# Reading a nanobody interface with MsrB

Let's begin with the starting design, a nanobody directed at the peptide methionine sulfoxide reductase MsrB.

Starting design: QVQLVESGGGLVQAGGSLRLSCAASGRISRIYFLGWYRQAPGKQRELVAAITSDGGTHYGDFVKGRFTISRGNAKNTVYLQMNSLSVEDTAVYYCAAVLGGGGDDPGYYGFGPFYWGQGTQVTVSS

Target: MREIEKSKEEWQSELTGQQCFVLFEKGTERPFSHPFNDNKEKGTYVCAACGTPLFSSETKYESGSGWPSFFQPISSENVEEITDRSHGMVRTEVVCRKCGGHLGHVFNDGPKPTGLRYCMNGVAMKFDKTE

Backbone model:
């Protein structure tokens, strides 16, 4: 069970339609569409639904994919990785552990030090800028 | 499976132009993203230009209008026209593709692994 569980209606009252589509209907935003793709400010990316810290700007890098990309989460305890066989592919889905919201996928084509690319929907996150 | 073959690299004087080509073969009907990346010695690989299946184009900040990505008539070929080249453009240039979904959702443009070409060297002399 998730630490936070809410009904579809409760989430819809707190989130935009696009946030719900991505987080709780496993949607994907269009590539090159979200401002976080180009965001270079220092800070912390948190789950848009529950506020769980997910990624530090220090692990963000330019993948050229059109989606915000990170080589490491803040803590492996804050995300969950699930085998995803949808859409004619075998991928590893990444969800927020606290609320279960869909964030994106992780691939093995990332940079050092981890070799991982956490490919995230910007809509699934909010950004807490460091002062 | 997709195979990507680059061509058109070489030696060129500063201020000159080159046109790179990338030919895709295999499951090309599922390619939703085609792009060019470059990697200079000691630097990270960086996006040069990309074109999505809906025709959208995107460029790295360093391009500053000098390069143009375009798609051939058959849509299995992508070109990179590079003008006003400088020594800072010296790098290996890679073609890359991302496949869309299959089965129930052939138009799906979600996250997938990259497929890479072998690279073509571009060297700009002063």
């Amino acid at each position: 069970m998730r630490e936070i569980e809410k009904s579809k209606e409760e989430w819809q009252s707190e989130l935009t339609g696009q946030q719900c589509f991505v987080l709780f209907e496993k949607g994907t935003e269009r590539p090159f569409s979200h401002p976080f793709n180009d965001n270079k400010e220092k800070g912390t990316y948190v789950c848009a639904a529950c506020g769980t810290p997910l990624f530090s700007s220090e692990t963000k890098y330019e993948s050229g994919s059109g989606w915000p990309s990170f080589f490491q989460p803040i803590s492996s305890e804050n995300v969950e990785e699930i085998t995803d066989r949808s859409h004619g592919m075998v991928r590893t889905e990444v969800v927020c552990r606290k609320c279960g919201g869909h964030l994106g996928h992780v691939f093995n084509d990332g940079p050092k030090p981890t070799g991982l690319r956490y490919c995230m929907n910007g809509v699934a996150m909010k950004f807490d800028k460091t002062e | 499976q997709v195979q990507l073959v680059e061509s058109g690299g070489g030696l060129v004087q500063a201020g000159g132009s080159l046109r790179l080509s990338c030919a895709a073969s295999g499951r090309i009907s599922r390619i939703y993203f085609l792009g060019w990346y470059r990697q200079a010695p000691g630097k990270q690989r960086e996006l040069v230009a990309a074109i999505t299946s809906d025709g959208g184009t995107h460029y790295g900040d360093f391009v500053k209008g000098r390069f143009t990505i375009s798609r051939g008539n058959a849509k299995n070929t992508v070109y990179l026209q590079m003008n006003s080249l400088s020594v800072e453009d010296t790098a290996v240039y890679y073609c890359a593709a991302v496949l869309g979904g299959g089965g129930d959702d052939p138009g799906y443009y979600g996250f997938g692994p990259f497929y890479w070409g072998q690279g073509t060297q571009v060297t700009v002399s002063s």

Every structure and outcome here came from computation, and none from the bench. Numbering is sequential along each chain, with no antibody scheme.

The binder leaned mainly on CDR3. Its Phe111 sat in a pocket lined by target residues including Trp67, His105, Phe107 and Cys119, while its Tyr108 met target His87, Met89 and Arg91. Off to one side, CDR2 lay against target Phe32, and binder Asp54 formed a salt bridge with target Arg30. Each trial was compared with the best design up to that point, which I'll call the working design.

## Trial 1: F111M

Following F111M, predicted binding was greatly enhanced, and this became the working design. Methionine kept the backbone hydrogen bond to target Arg91 and all of phenylalanine's pocket contacts except His105. A flexible thioether plausibly fitted better than a rigid ring, as you might expect for an enzyme that acts on oxidized methionine.

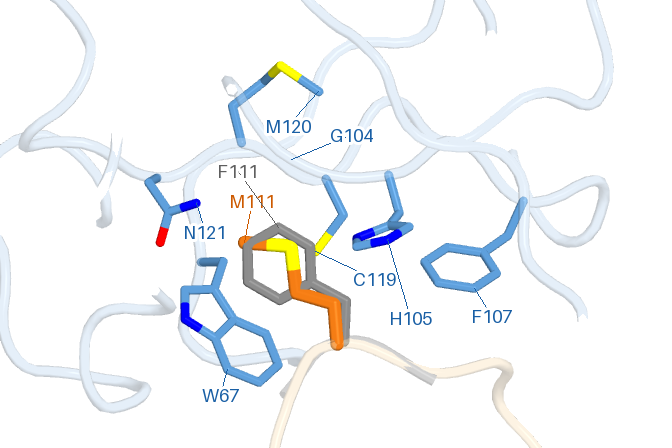
F111M beside target Trp67, His105, Phe107 and Cys119, with the old side chain gray, the new one orange and target residues blue. Throughout, dashed lines are the polar contacts of just the one model drawn; the discussion ignores those that don't recur across predictions.

## Trial 2: R30Q+G110T+M111N

The R30Q+G110T+M111N form was predicted to grip the target far less tightly. Binder Asn111 hydrogen-bonded to target His105 but gave up much of the pocket, including Trp67. Binder Gln30 lost arginine's bond to the target Gly88 backbone, while Thr110 gained one to target Arg91. I suspect the polar residue in the pocket, although the mutations were not separated.

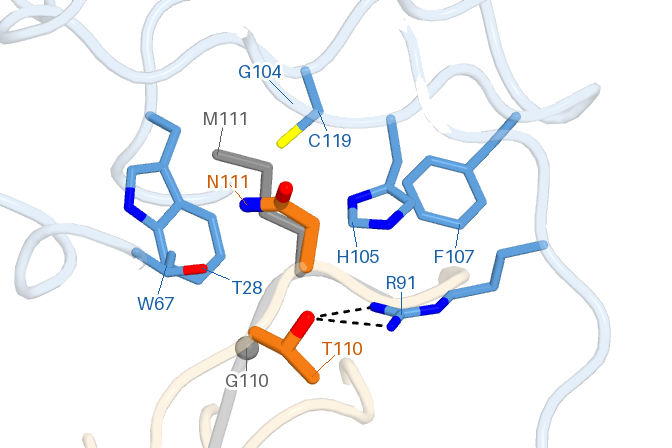
M111N and G110T with target Trp67, Arg91, His105 and Phe107.

## Trial 3: R30N+D54R+D105G

After R30N+D54R+D105G, the modelled interface was much less stable. Binder Asn30 and Gly105 dropped their predecessors' hydrogen bonds to the target loop around His87. Meanwhile, binder Arg54 put a positive charge beside target Arg30, where aspartate had made a salt bridge. Both lost bonds and repulsion may have contributed.

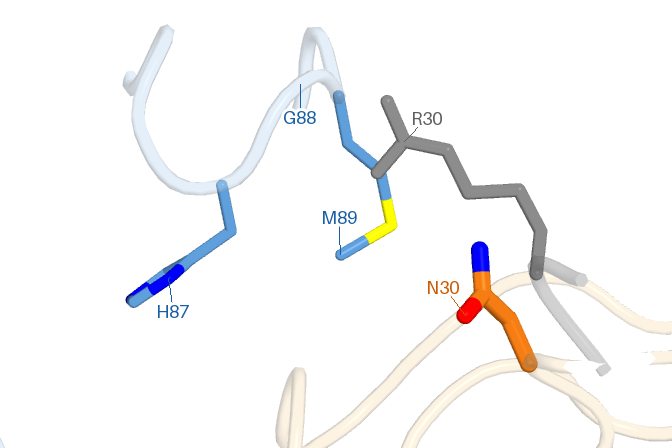
R30N with target His87, Gly88 and Met89.

## Trial 4: A50E+G112Y+P113Y

The binder was next modified through A50E+G112Y+P113Y, and its predicted affinity fell sharply. Previously, binder Ala50 had touched target Phe32, the Gly112 backbone had bonded to target Arg117, and Pro113 had rested on target Phe107. The larger side chains may not have fitted, but the binder could not be placed reliably enough to read new contacts.

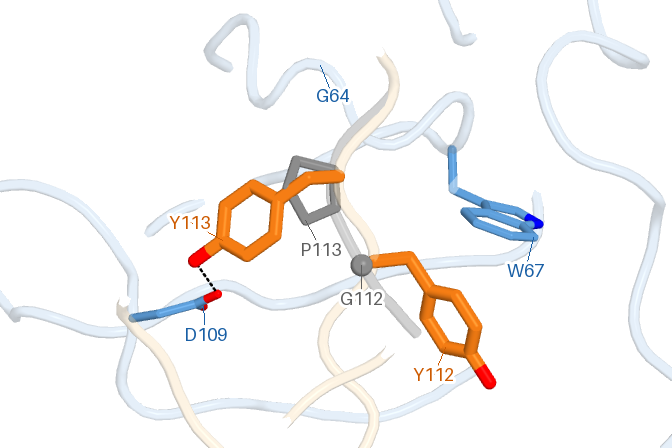
G112Y and P113Y with target Gly64, Trp67 and Asp109, the old binder overlaid on the new pose.

## Trial 5: M111A

M111A gave what was predicted to be a far poorer binder than the working design. Alanine retained the backbone bond to target Arg91, but of the pocket lining it reached only Trp67. This single mutation suggested that a methyl group left too much of the cavity empty.

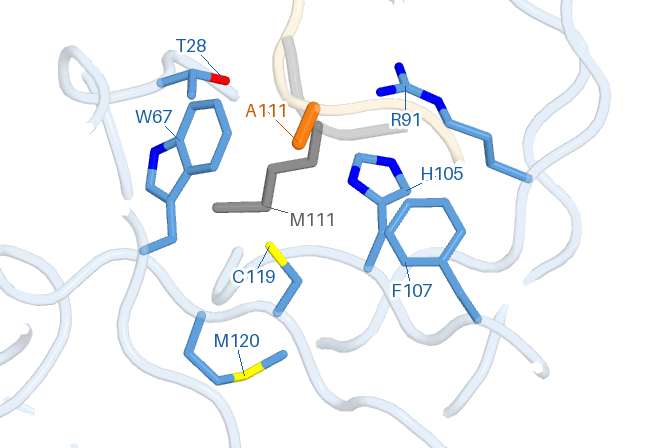
M111A with target Trp67, Arg91, Phe107, Cys119 and Met120.

## Trial 6: G110L

G110L made the nanobody a looser binder in the prediction. Glycine had only grazed target Thr28, Trp67 and Arg91, whereas leucine lay against target His87 and Met89. However, binder Asp105 lost its bond to that histidine, and binder Tyr108 left that methionine. The added bulk seemed to compete with its own neighbours.

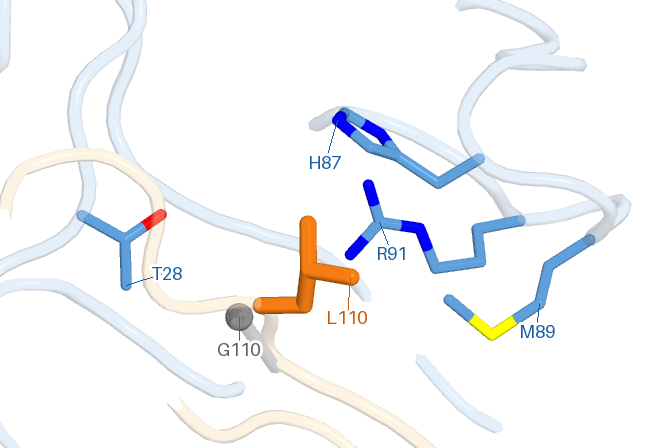
G110L with target Thr28, His87, Met89 and Arg91.

## Trial 7: M111N+P113Q+F114H

Following M111N+P113Q+F114H, computed binding was greatly reduced. Binder Asn111 again bonded to target His105 while touching less of the pocket. Binder Gln113 met target Met89 instead of Phe107, and His114 kept target Ser65 but lost Asp109 and Arg117. With the whole stretch turned more polar, no single mutation could be blamed.

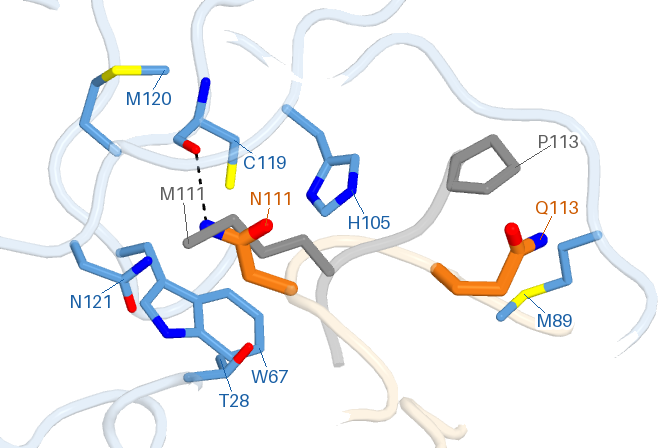
M111N and P113Q with target Trp67, Met89, His105 and Cys119.

## Trial 8: Y108F+G110N+G112L

The Y108F+G110N+G112L form was expected to hold the target much less tightly. Binder position 108 lost the hydroxyl suited to bonding with target Arg91, and both glycines flanking Met111 acquired side chains. The loop may have been distorted, though the pose was too uncertain to tell.

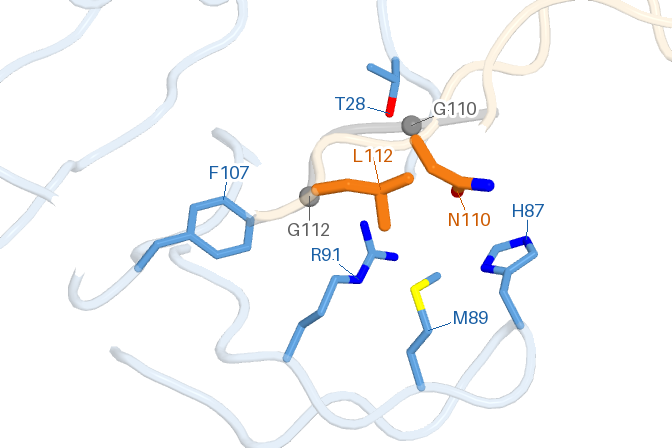
G112L and G110N with target His87, Met89, Arg91 and Phe107.

## Trial 9: P113D

The interface after P113D was predicted to be far less stable. Proline had rested against target Phe107, while aspartate met target Met89 instead, and neighbouring binder Phe114 lost its backbone bond to target Asp109. Proline probably supplied both a nonpolar surface and a constraint on the loop's shape.

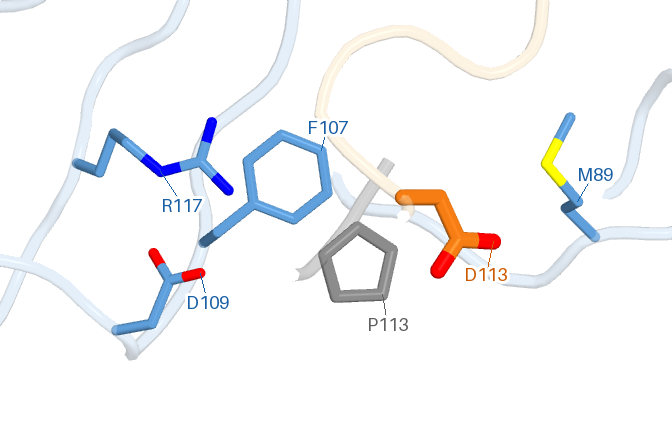
P113D with target Met89, Phe107, Asp109 and Arg117.

## Trial 10: F114R

When the binder was modified through F114R, its computed affinity fell. Phenylalanine had lain against target Ser65, Asp109 and Arg117. Arginine found no lasting contact, and the binder adopted a different pose. You might have expected a salt bridge with target Asp109, but the site apparently preferred the aromatic ring.

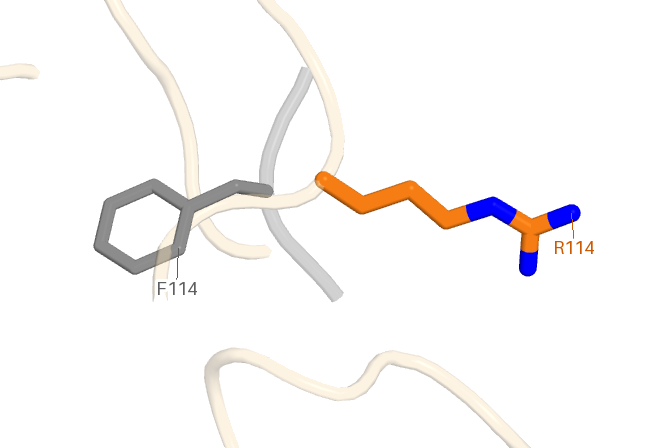
F114R with the old binder overlaid on the new pose and no target residue near enough to draw.

## Trial 11: G112N

G112N yielded a much poorer predicted binder than the working design. Glycine's backbone bond to target Arg117 gave way to a contact with target Met89, and binder Phe114 lost its bond to target Asp109. Glycine allows backbone shapes that other residues resist, and this turn may have needed one.

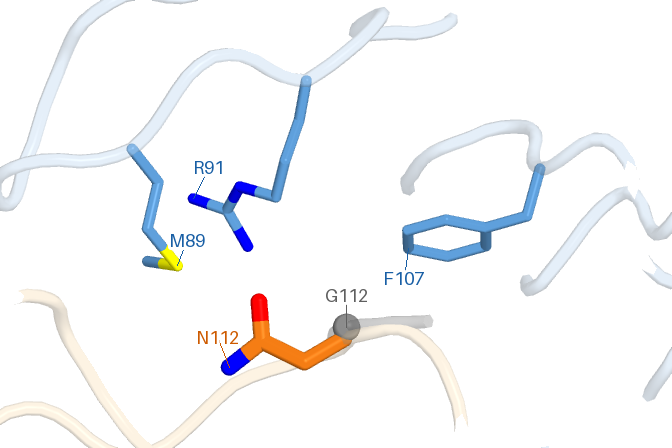
G112N with target Met89, Arg91 and Phe107.

## Trial 12: D104L

D104L was predicted to loosen binding. Aspartate had only brushed target Gly88, leucine made no persistent contact, and binder Tyr108 slipped off target Met89. An exposed loop position may have favored a polar residue, but the contacts did not really explain this result.

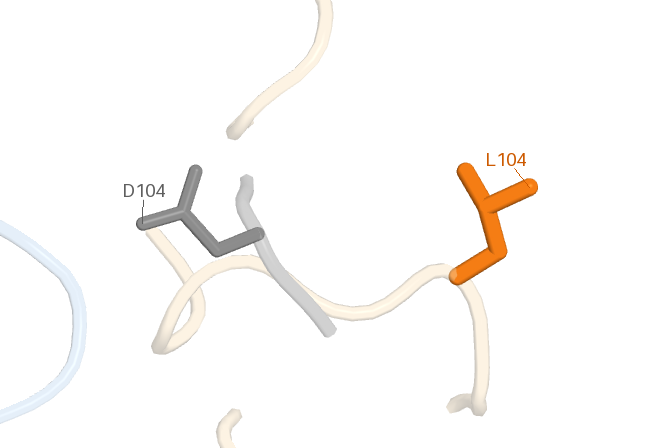
D104L with the old binder superimposed on the new pose and no target residue close enough to show.

## Trial 13: Y32I

Following Y32I, predicted binding was enhanced, and the mutation joined F111M in the working design. In CDR1, tyrosine had touched target Pro31 and Trp67, and isoleucine kept only Trp67. But notice that binder Phe33, next door, gained target Pro31 and Phe32. The smaller hydrophobic side chain may have let its neighbour settle closer.

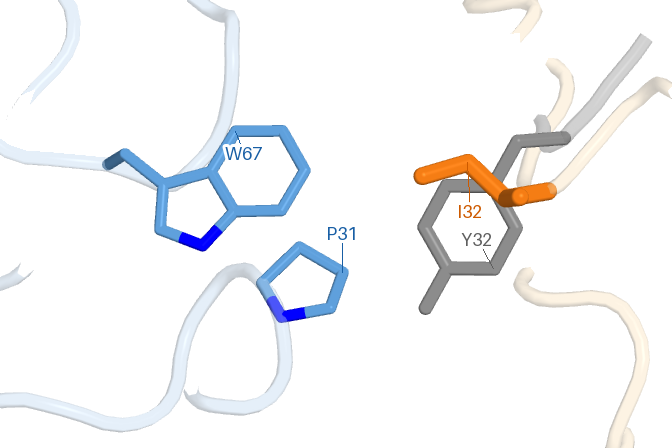
Y32I with target Pro31 and Trp67.

## Trial 14: A50S

The A50S form gripped the target far less tightly in the prediction. Alanine had sat against target Phe32, which serine scarcely reached, and binder Phe33 and Leu47 lost that ring too. New contacts with target His87 did not compensate. A single hydroxyl apparently disturbed a whole nonpolar cluster.

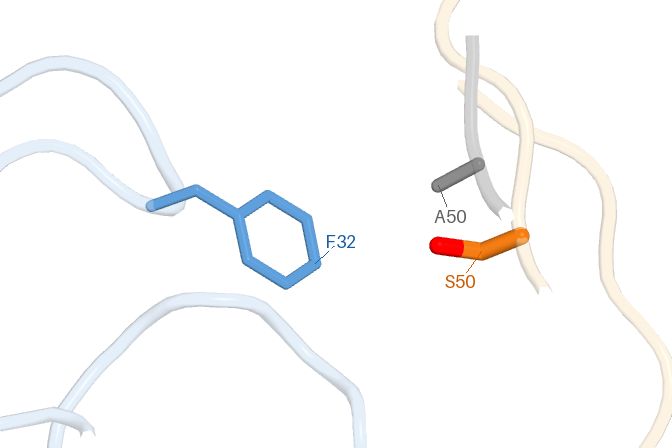
A50S with target Phe32.

## Trial 15: L34M+T52L+G110T

After L34M+T52L+G110T, the modelled interface was about as stable as before, so the working design stayed unchanged. Binder Leu52 reached target Arg30, Pro31 and Phe32, where threonine had hardly touched. Binder Thr110 met target His87, and position 34 remained out of contact. Against those gains, binder Ile32 lost target Trp67, and Tyr108 lost target Met89 and its bond to Arg91. The effects may have cancelled.

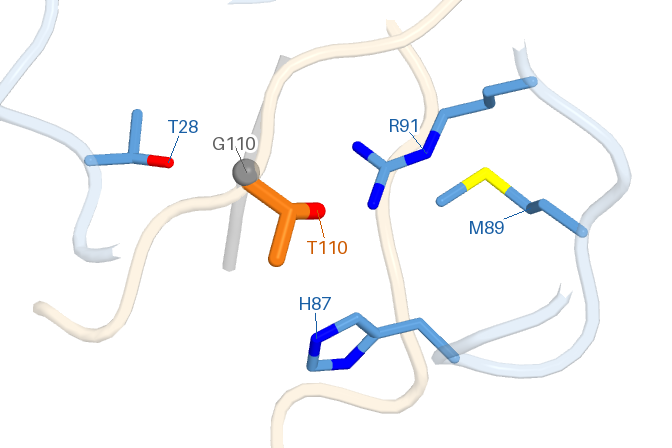
G110T with target Thr28, His87, Met89 and Arg91.

## Trial 16: G112E

With the binder modified through G112E, expected affinity dropped steeply. Like asparagine, glutamate touched target Met89 and gave up the backbone bond to target Arg117. Binder Tyr108 and Met111 also lost their bonds to target Arg91. Neutral or charged, a side chain here seemed to unseat the loop.

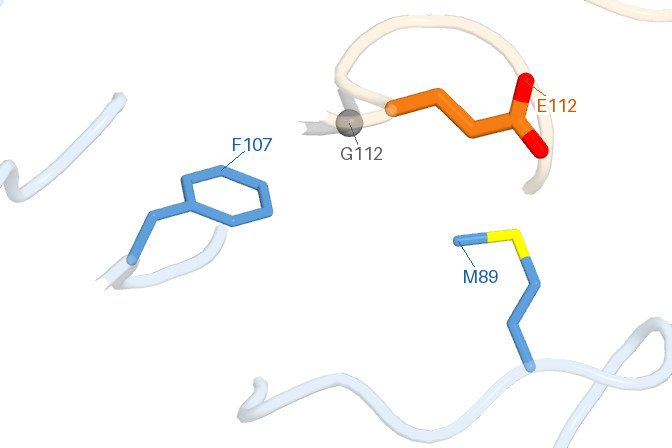
G112E with target Met89 and Phe107.

## Trial 17: F33L+T52L+V98I

F33L+T52L+V98I made a tighter predicted binder, which became the working design. Binder Leu33 kept target Phe32 but released Pro31 and Ser65. Those were taken up by binder Leu52 and Ile98, respectively, whose predecessors had made only glancing contact. Packing may have been better shared, but the credit belonged to the set.

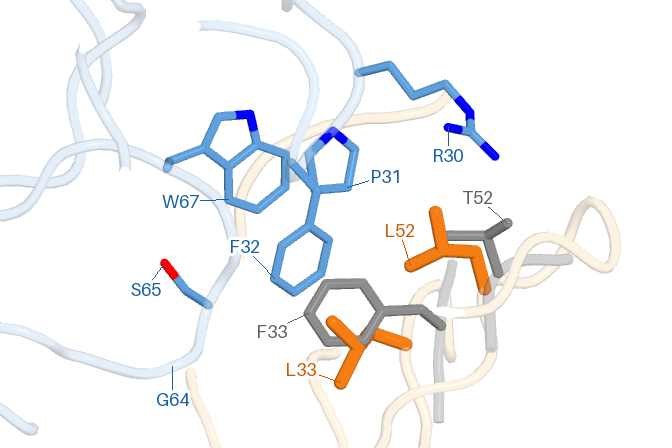
F33L and T52L with target Arg30, Pro31, Phe32 and Ser65.

## What MsrB asked of a binder

The best design overall carried Y32I+F33L+T52L+V98I+F111M. It was predicted to bind far better than the start, with a confidently modelled interface.

Final design: QVQLVESGGGLVQAGGSLRLSCAASGRISRIILLGWYRQAPGKQRELVAAILSDGGTHYGDFVKGRFTISRGNAKNTVYLQMNSLSVEDTAVYYCAAILGGGGDDPGYYGMGPFYWGQGTQVTVSS

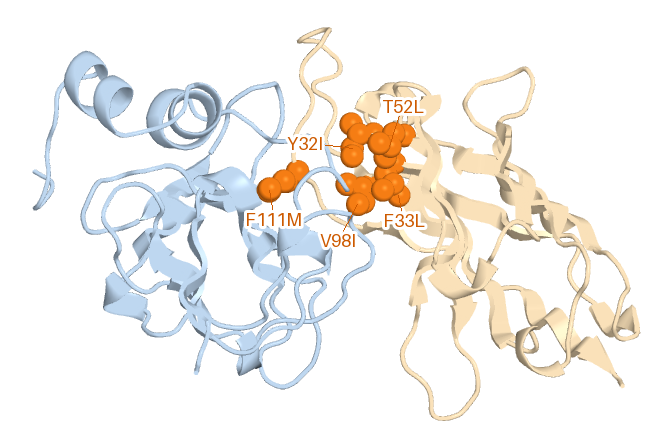
The final complex, with the target pale blue, the binder pale orange and side chains that differ from the start as orange spheres.

So what should you take away? Above all, the predictions favored methionine at binder position 111, in the pocket around target Trp67, Phe107 and Cys119. Beside it, they favored binder Gly112 for its backbone bond to target Arg117, Pro113 against target Phe107, and aromatic Phe114 against target Ser65, Asp109 and Arg117.

Around target Pro31 and Phe32, they favored nonpolar binder side chains, with leucines at 33, 47 and 52 and a small alanine at 50. Nearby, binder isoleucines at 32 and 98 covered target Trp67 and Ser65. The best design also kept its polar partners: binder Asp54 for target Arg30, binder Arg30 and Asp105 for the target His87 loop, and binder Tyr108 for target Arg91.

Finally, the predictions argued against a phenyl ring or a short side chain at binder position 111, replacing Gly112, bulky leucine at 110, leucine in place of Asp104, and polar or charged residues at 50, 113 and 114.